User: The target is a DUF1772-domain-containing protein from Morchella.

Target sequence: MASENALSYAKAIGIFTAGIAAGTNFSTSFLVMPAILHPRTTPPKDLHAQWKHLYDHGKFTLPPLSIVAGAAFSYVAYHDESLRVPYGIAAVSTLGIVPFTLVGMKANLGALLEQRVWGDVDKGRLRELLRRWSGLNWYRAIMLMVGFGTALVN

Starting minibinder sequence: SIEELRAFLESERAFYRRAIGQRHKERAIVRVFYDDMIEHAKSKKTRKFLTDMLDALVEIYNGWIAEAKEFLAETEEKLAAL

Predicted structure:
């Protein structure tokens, strides 16, 4: 009775937060990055600042929501044997974005964050780094969509 | 313009204040889920695994909160210089 209500709340919390995280992350690579990169004349300094603003605001909103979703999915998998496999998959896929970011995106983020001055000589390199960041972020979006979709249909 | 910069910095200040508050709430929610799982753990091995996971997740939130506080302090410093 109380455990049954707690499971319902955990499912709702997990699915809701994962859906927001997945949708926002997908939109970042599908809509925002192409929009930032579309103008060919954007000065490299301004291009990097636009990305840095997106990155800073994103990292303080989206990964924290993903951990809430992963914790909620873990709770369901732990307490409900009939849902253990699908919610276990959802939890791993959702929480997995943390190690992916720390390891899989380390070199790309290092290059983007450690250089402070971006001039015209850097234009081609900056755009390549940003395209790569967008591509790596697609993997995070897919992992979140897997977590969200698996939980939603079960 | 100075007015545009002030408005931007005030918006940034509000964002980081909200980010800190939200991270505290989210950390609390994560702790609620893991504390319950830890209390119901049937083996010492499972209990240790869950405790280690919770500790790691809490430390990630603590790092985000600390970093957001740094950005907030920087934003407030820039506003004071206007």
């Amino acid at each position: 009775m109380a455990s049954e209500n707690a499971l319902s709340y955990a499912k709702a919390i997990g699915i809701f937060t994962a859906g927001i995280a997945a949708g926002t992350n997908f939109s970042t690579s599908f809509l925002v990055m192409p929009a930032i990169l579309h103008p060919r004349t954007t000065p490299p300094k301004d291009l990097h600042a636009q990305w840095k603003h997106l990155y800073d605001h994103g990292k303080f909103t989206l990964p924290p929501l993903s951990i809430v979703a992963g914790a909620a999915f873990s709770y369901v998998a732990y307490h409900d044997e009939s849902l253990r496999v699908p919610y276990g998959i959802a939890a791993v896929s959702t929480l997995g974005i943390v190690p992916f970011t720390l390891v899989g995106m380390k070199a790309n983020l290092g290059a983007l964050l450690e250089q402070r001055v971006w001039g015209d000589v850097d234009k081609g390199r900056l755009r390549e780094l940003l395209r790569r960041w967008s591509g790596l972020n697609w993997y995070r979006a897919i992992m979140l969509m897997v977590g969200f979709g698996t939980a939603l249909v079960n | 313009s100075i007015e545009e910069l002030r408005a931007f910095l005030e918006s940034e200040r509000a964002f980081y204040r909200r980010a800190i508050g939200q991270r505290h709430k989210e950390r609390a929610i994560v702790r609620v889920f893991y504390d319950d799982m830890i209390e119901h753990a049937k083996s010492k091995k499972t209990r240790k695994f869950l405790t280690d996971m919770l500790d790691a997740l809490v430390e990630i939130y603590n790092g985000w909160i600390a970093e957001a506080k740094e950005f907030l302090a920087e934003t407030e410093e820039k506003l004071a210089a206007l």

All structures and binding changes discussed here are computed predictions, not measurements.

The first mutant is Phe71Lys, in the binder's second helix, where the ring rests on the target's Asp56 and Phe60. What happens?

Advisor: Predicted affinity is about the same, so the starting design stays. Lys71 forms a salt bridge with the target's Asp56 but sits near its positively charged Lys52. The new attraction may just offset that repulsion and the lost packing.

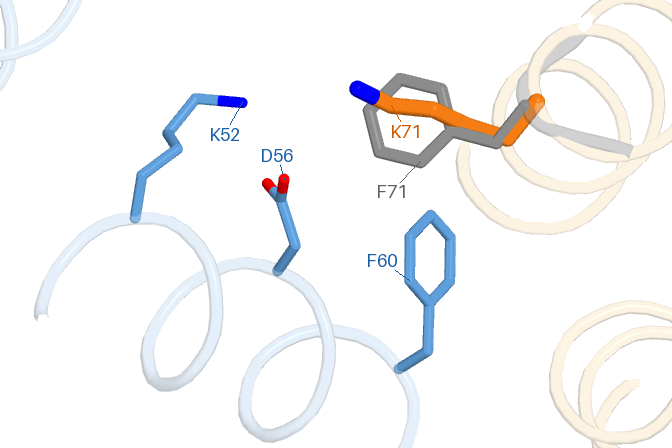
Phe71Lys, with the old side chain in gray, the new one in orange and the target's Lys52, Asp56 and Phe60 in blue. Each close-up shows one of several predicted models, with close polar atoms joined by dashes; some don't hold up in repeat predictions, and the text doesn't count them.

User: What about Lys78Ala, further along that helix? The lysine has no lasting contact with the target.

Advisor: The prediction hardly moves, and the change is not kept. Alanine makes no steady contact either, so this position seems to lie outside the interface.

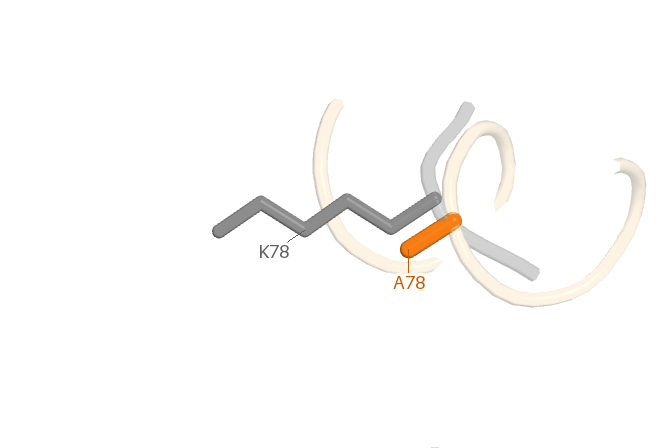
Lys78Ala, with no target residue near enough to be drawn.

User: In the first helix, Phe15 lies against the target's His57, Phe60 and Thr61. How does Phe15Arg do?

Advisor: It is predicted to bind worse and is dropped. Arg15 touches and hydrogen-bonds to the target's His57 but misses Phe60 and Thr61. The binder's Phe8 and Phe71 also lose the target's His53 and Asp56, respectively. A flexible, charged chain probably covers this patch less well than a flat ring.

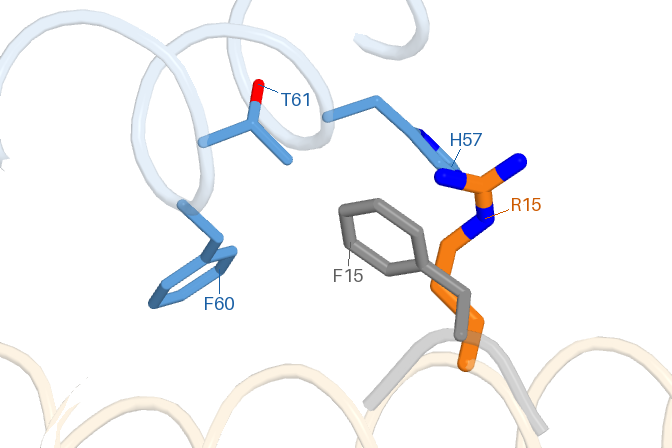
Phe15Arg beside the target's His57, Phe60 and Thr61.

User: Tyr61, in the second helix, touches the target's Pro64 and Ile67 and hydrogen-bonds to the Pro64 backbone. What does Tyr61Phe do?

Advisor: Predicted affinity holds steady, and tyrosine stays. Phenylalanine keeps the ring's packing but has no hydroxyl for the hydrogen bond, which suggests that bond contributes little.

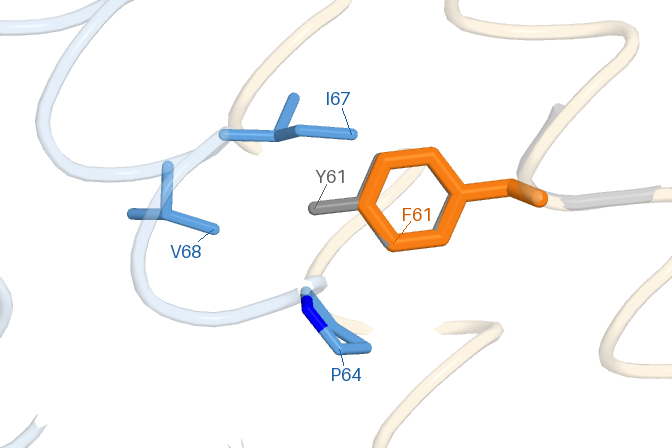
Tyr61Phe near the target's Pro64, Ile67 and Val68.

User: And Phe15Ala, replacing the ring that covers the target's His57, Phe60 and Thr61?

Advisor: Predicted affinity falls, so Phe15 remains. Alanine has no steady hold on the target, and the binder's Phe8, Tyr16 and Phe71 lose contacts too. The ring likely helps seat its neighbors as well as covering its own patch.

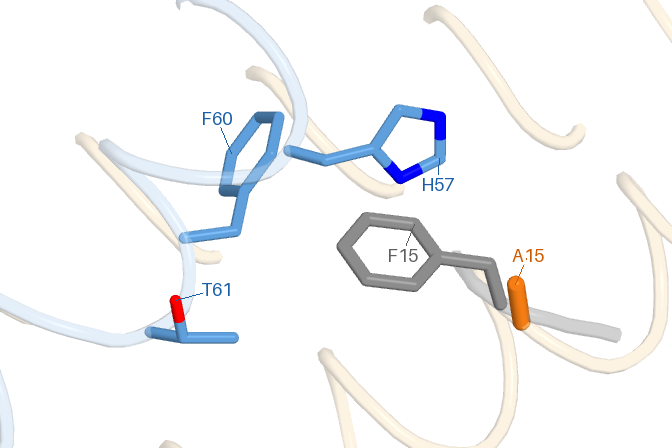
Phe15Ala with the target's His57, Phe60 and Thr61.

User: What about Glu26Gln with Met53Gly? Glu26, in the first helix, leans on the target's Pro64 and Val68, while Met53, in the second, has no regular target contact.

Advisor: The mutant comes out level in the prediction and is not adopted. Gln26 touches the same residues, and Gly53 stays clear of the target. Shape probably matters more than charge at position 26.

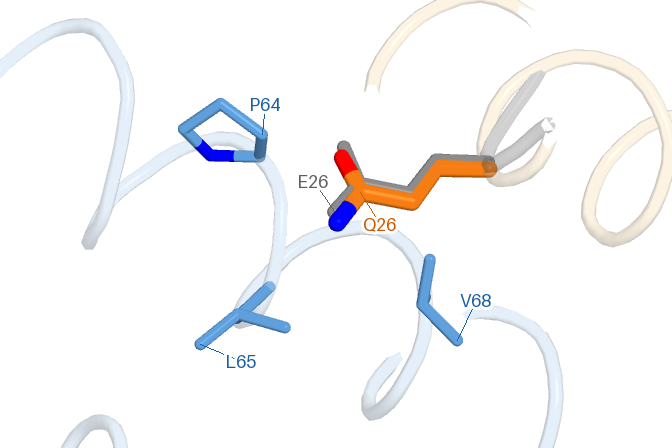
Glu26Gln near the target's Pro64, Leu65 and Val68.

User: Next is Ala68Glu with Phe71Tyr. Both old residues sit in the second helix against the target's Phe60, and Phe71 also meets Asp56.

Advisor: Predicted affinity is similar, and neither change is kept. However, the binder is modelled in a different pose, with Tyr71 on the target's His38 and Arg40 and Glu68 making no steady contact. This therefore says little about whether the original site accepts either change.

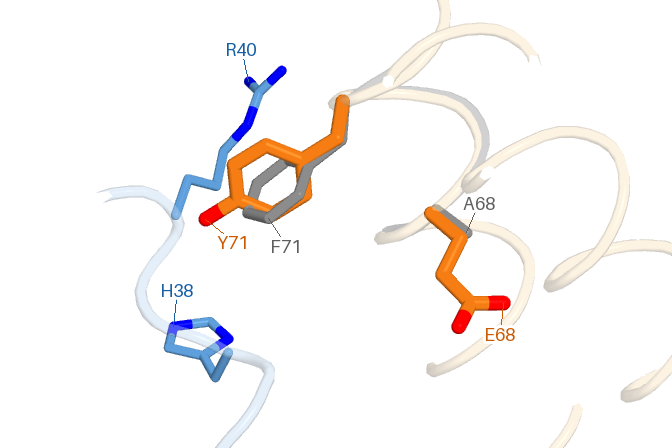
Phe71Tyr and Ala68Glu with the target's His38 and Arg40, the old binder overlaid on the new pose.

User: How about Asp36Pro with Phe71Trp? Asp36, in the first helix, touches the target's Tyr75 and hydrogen-bonds to His79, and Phe71 rests on Asp56 and Phe60.

Advisor: This pair comes out far behind in the prediction and is discarded. Neither new residue keeps a steady contact, and the binder's Phe8, Phe15 and His40 each lose packing. Proline may distort the helix, or tryptophan may fit poorly, but their effects cannot be separated.

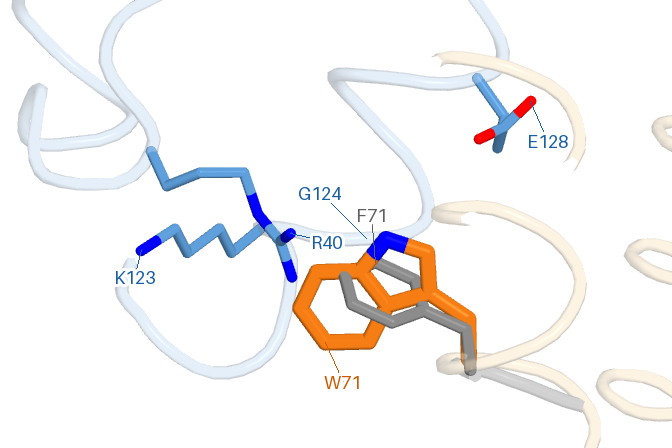
Phe71Trp with the target's Arg40, Lys123, Gly124 and Glu128, the old binder overlaid on the new pose.

User: His40 ends the first helix, touching the target's His79 and making a backbone hydrogen bond with Tyr78. Gly63, in the second helix, has no steady contact. What comes of His40Asn with Gly63Asp?

Advisor: There is no real shift in predicted affinity, so the starting design stands. Asn40 preserves both interactions, and Asp63 gains none. A bond made through the backbone plausibly depends little on the side chain.

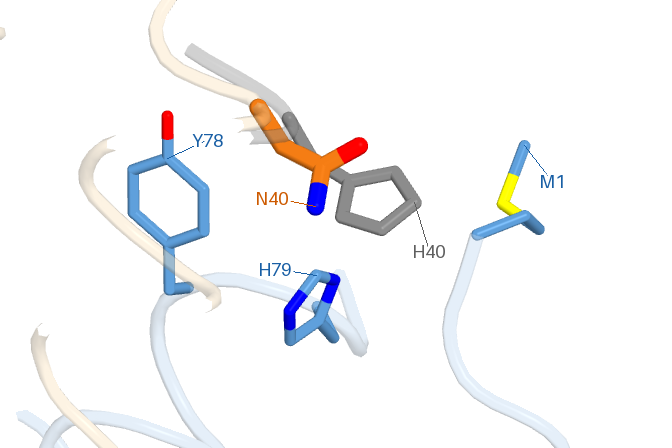
His40Asn beside the target's Met1, Tyr78 and His79.

User: What if Phe15Val joins Tyr61Phe? Phe15 covers the target's His57, Phe60 and Thr61, while Tyr61 contacts Pro64 and Ile67.

Advisor: Predicted affinity is much lower, and both are left behind. Val15 only grazes the target's His57, and the binder's Phe8, Glu12 and Tyr16 lose contacts. Phe61 again packs without the hydrogen bond. Since Tyr61Phe alone is neutral, valine is the likely cause: it is hydrophobic but probably too short to replace the ring.

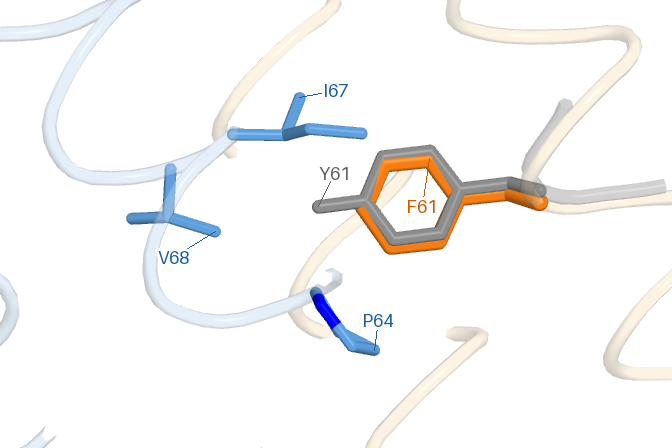
Tyr61Phe with the target's Pro64, Ile67 and Val68.

User: Then Phe15Asn with Phe33Asn, both in the first helix? Phe15 sits on the target's His57, Phe60 and Thr61, and Phe33 nestles among Ala10, Ile13, Ala71, Ala72 and Tyr75.

Advisor: The mutant is predicted to bind far worse and is set aside. It has no reliable modelled placement, so new contacts cannot be read. Small polar side chains probably cannot replace rings on these largely nonpolar patches, though the share due to Phe33Asn is unknown.

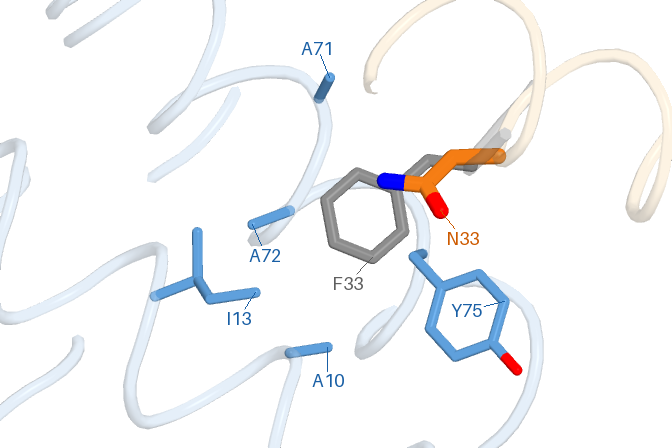
Phe33Asn overlaid on the earlier design's pose, with the target's Ala10, Ile13, Ala71, Ala72 and Tyr75.

User: Ile60, in the second helix, just brushes the target's Ile67 and Val98. What does Ile60Leu give?

Advisor: Predicted affinity rises, making this the best design so far. Leu60 touches the same residues just as lightly, and the binder's Phe15 loses contact with the target's Phe60, so the contacts do not explain the gain. Leucine generally suits helices better than isoleucine, which might help.

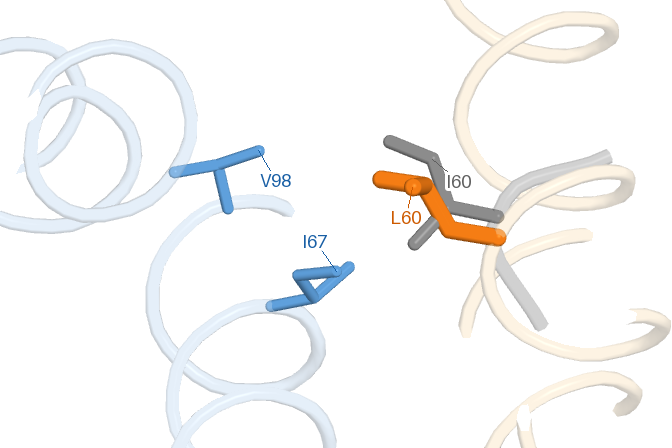
Ile60Leu near the target's Ile67 and Val98.

User: With Leu60 in place, what about Arg23Trp and Glu67Tyr? Arg23, in the first helix, lies on the target's Phe60 and Pro64 and hydrogen-bonds to the Phe60 backbone. Glu67, in the second, touches Phe60 and forms a salt bridge with Lys59.

Advisor: Predicted affinity falls sharply, and neither is carried forward. Trp23 keeps arginine's contacts, while Tyr67 touches the target's Phe60 but cannot form the salt bridge. The binder's Phe15 regains that ring, but Trp64 and Ala68 lose it, and Phe8 loses the target's His53. Crowding, the missing charge pair or both could be responsible.

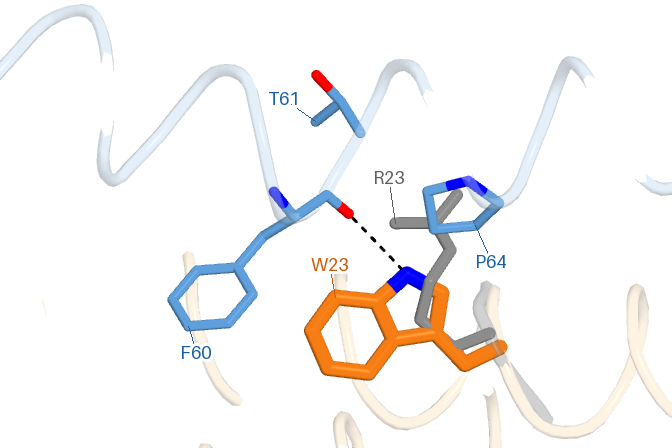
Arg23Trp with the target's Phe60, Thr61 and Pro64.

User: How does Phe71Lys fare in the Leu60 design, where the ring still touches the target's Asp56 and Phe60?

Advisor: Predicted affinity is essentially unchanged, so Phe71 stays. Lys71 sits near the target's Lys52, this time without a salt bridge, and the binder's Phe15 regains the target's Phe60. The ring at position 71 appears dispensable.

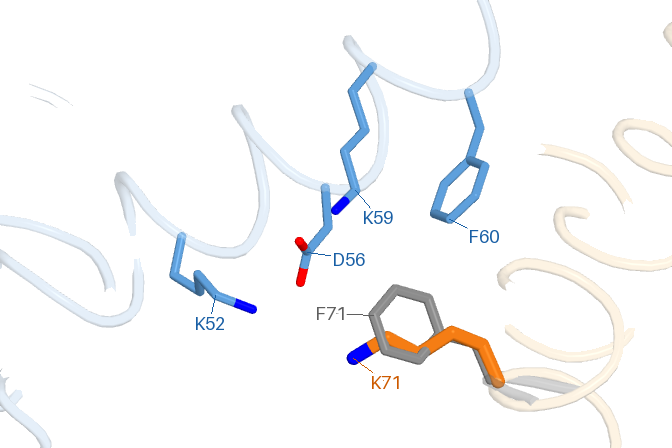
Phe71Lys among the target's Lys52, Asp56, Lys59 and Phe60.

User: And Arg23Met together with Phe71Lys? Arg23 has its backbone bond to the target's Phe60 and its packing on Phe60 and Pro64, while Phe71 touches Asp56 and Phe60.

Advisor: This mutant comes out ahead in the prediction and becomes the best design so far, with both changes added to Leu60. Met23 keeps the packing without the hydrogen bond. Lys71 pairs with the target's Asp56, still close to Lys52. Phe71Lys alone is neutral, which points to Arg23Met, though the two may cooperate. A flexible, uncharged chain likely suits the nonpolar Phe60 and Pro64 surface.

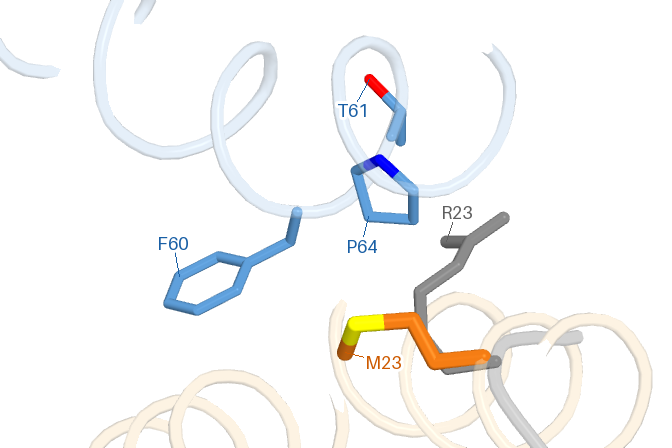
Arg23Met beside the target's Phe60, Thr61 and Pro64.

User: From there, what about Val30Thr with Trp64Tyr? Val30, in the first helix, meets the target's Ile67, Val68 and Ala71. Trp64, in the second, spans Phe60, Pro63, Pro64 and Ile67.

Advisor: The prediction shows a tie, and neither is adopted. Thr30 retains only the target's Ala71, and Tyr64 only Pro63 and Pro64. The contacts do not explain why this thinner packing costs so little.

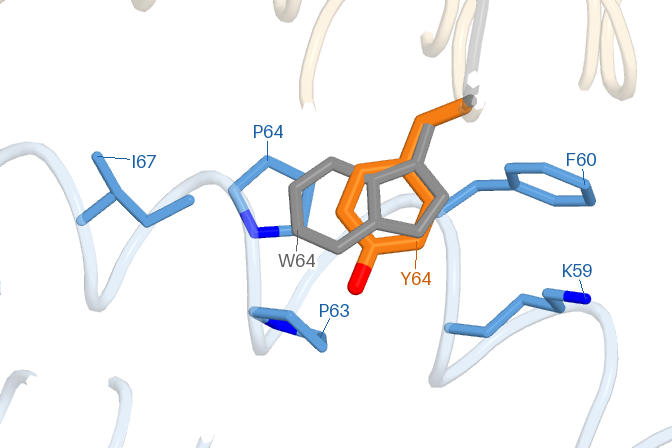
Trp64Tyr with the target's Lys59, Phe60, Pro63, Pro64 and Ile67.

User: What about Phe8Arg with Glu67Ile? Phe8, early in the first helix, rests on the target's His53, and Glu67 pairs with Lys59 while touching Phe60.

Advisor: Predicted affinity is far lower, so the best design so far stands. The binder has no trustworthy modelled pose. Losing either the ring or the salt bridge could be the cause. Both mutants that replace Glu67 fare badly, but each carries another change.

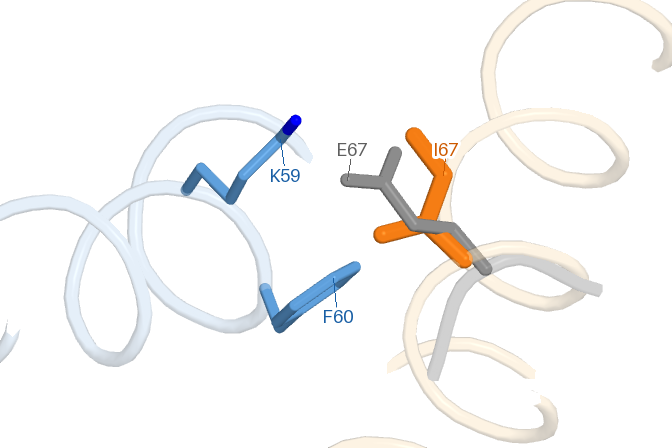
Glu67Ile overlaid on the earlier design's pose, with the target's Lys59 and Phe60.

User: Glu12, in the first helix, hydrogen-bonds to the target's His57. What does Glu12Leu do?

Advisor: It is predicted to bind about equally well, and Glu12 stays. Leucine only skims the target's His57, and the binder's Lys71 loses its salt bridge with the target's Asp56. Neither polar interaction seems essential.

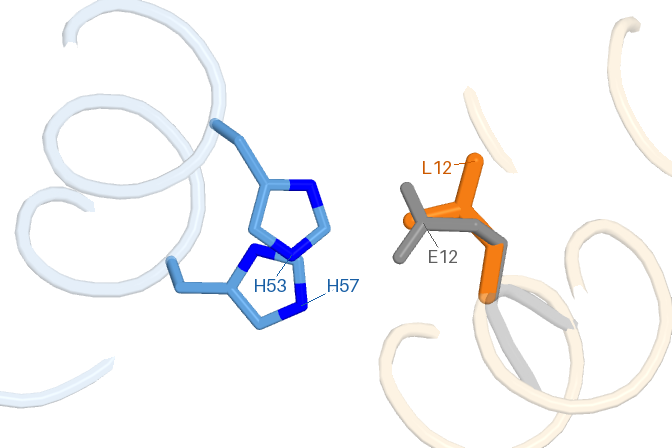
Glu12Leu near the target's His53 and His57.

User: Which design is best overall, and what does this target want from a binder?

Advisor: The best carries Arg23Met, Ile60Leu and Phe71Lys, and is predicted to bind far better than the start, with a confidently modelled interface.

Final sequence: SIEELRAFLESERAFYRRAIGQMHKERAIVRVFYDDMIEHAKSKKTRKFLTDMLDALVELYNGWIAEAKEKLAETEEKLAAL

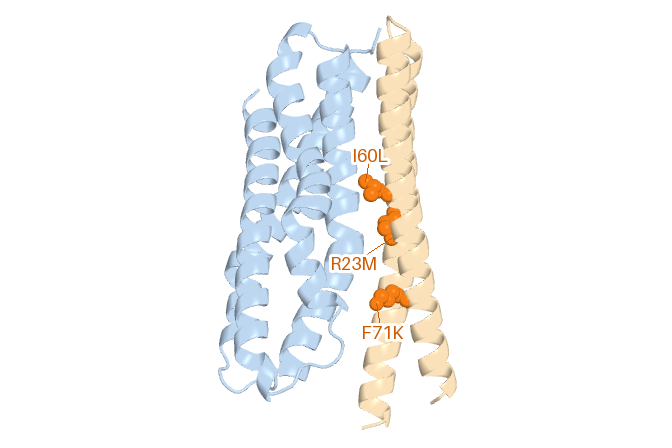
The whole final complex, with the target in pale blue, the binder in pale orange and the side chains that differ from the start as orange spheres.

The predictions favor nonpolar packing along the target's helices. The clearest preference is for phenylalanine at binder position 15, against the target's His57 and Thr61, since arginine, alanine and probably valine serve it worse. They also favor leucine at position 60, by the target's Val98, and, at least alongside Lys71, methionine at position 23, on the target's Phe60 and Pro64.

The binder's Phe33 in its hydrophobic pocket, Phe8 on the target's His53, Glu67 opposite Lys59 and Asp36 by His79 look worth keeping, although each is changed only in a pair. Position 61 accepts either tyrosine or phenylalanine, and positions 12, 26, 30, 40, 64 and 71 tolerate some variation, including the loss of individual polar bonds.

The predictions argue against small or charged residues at position 15 and, less certainly, against a proline within the first helix, bulky rings at both 23 and 67, or giving up the acid that faces the target's Lys59.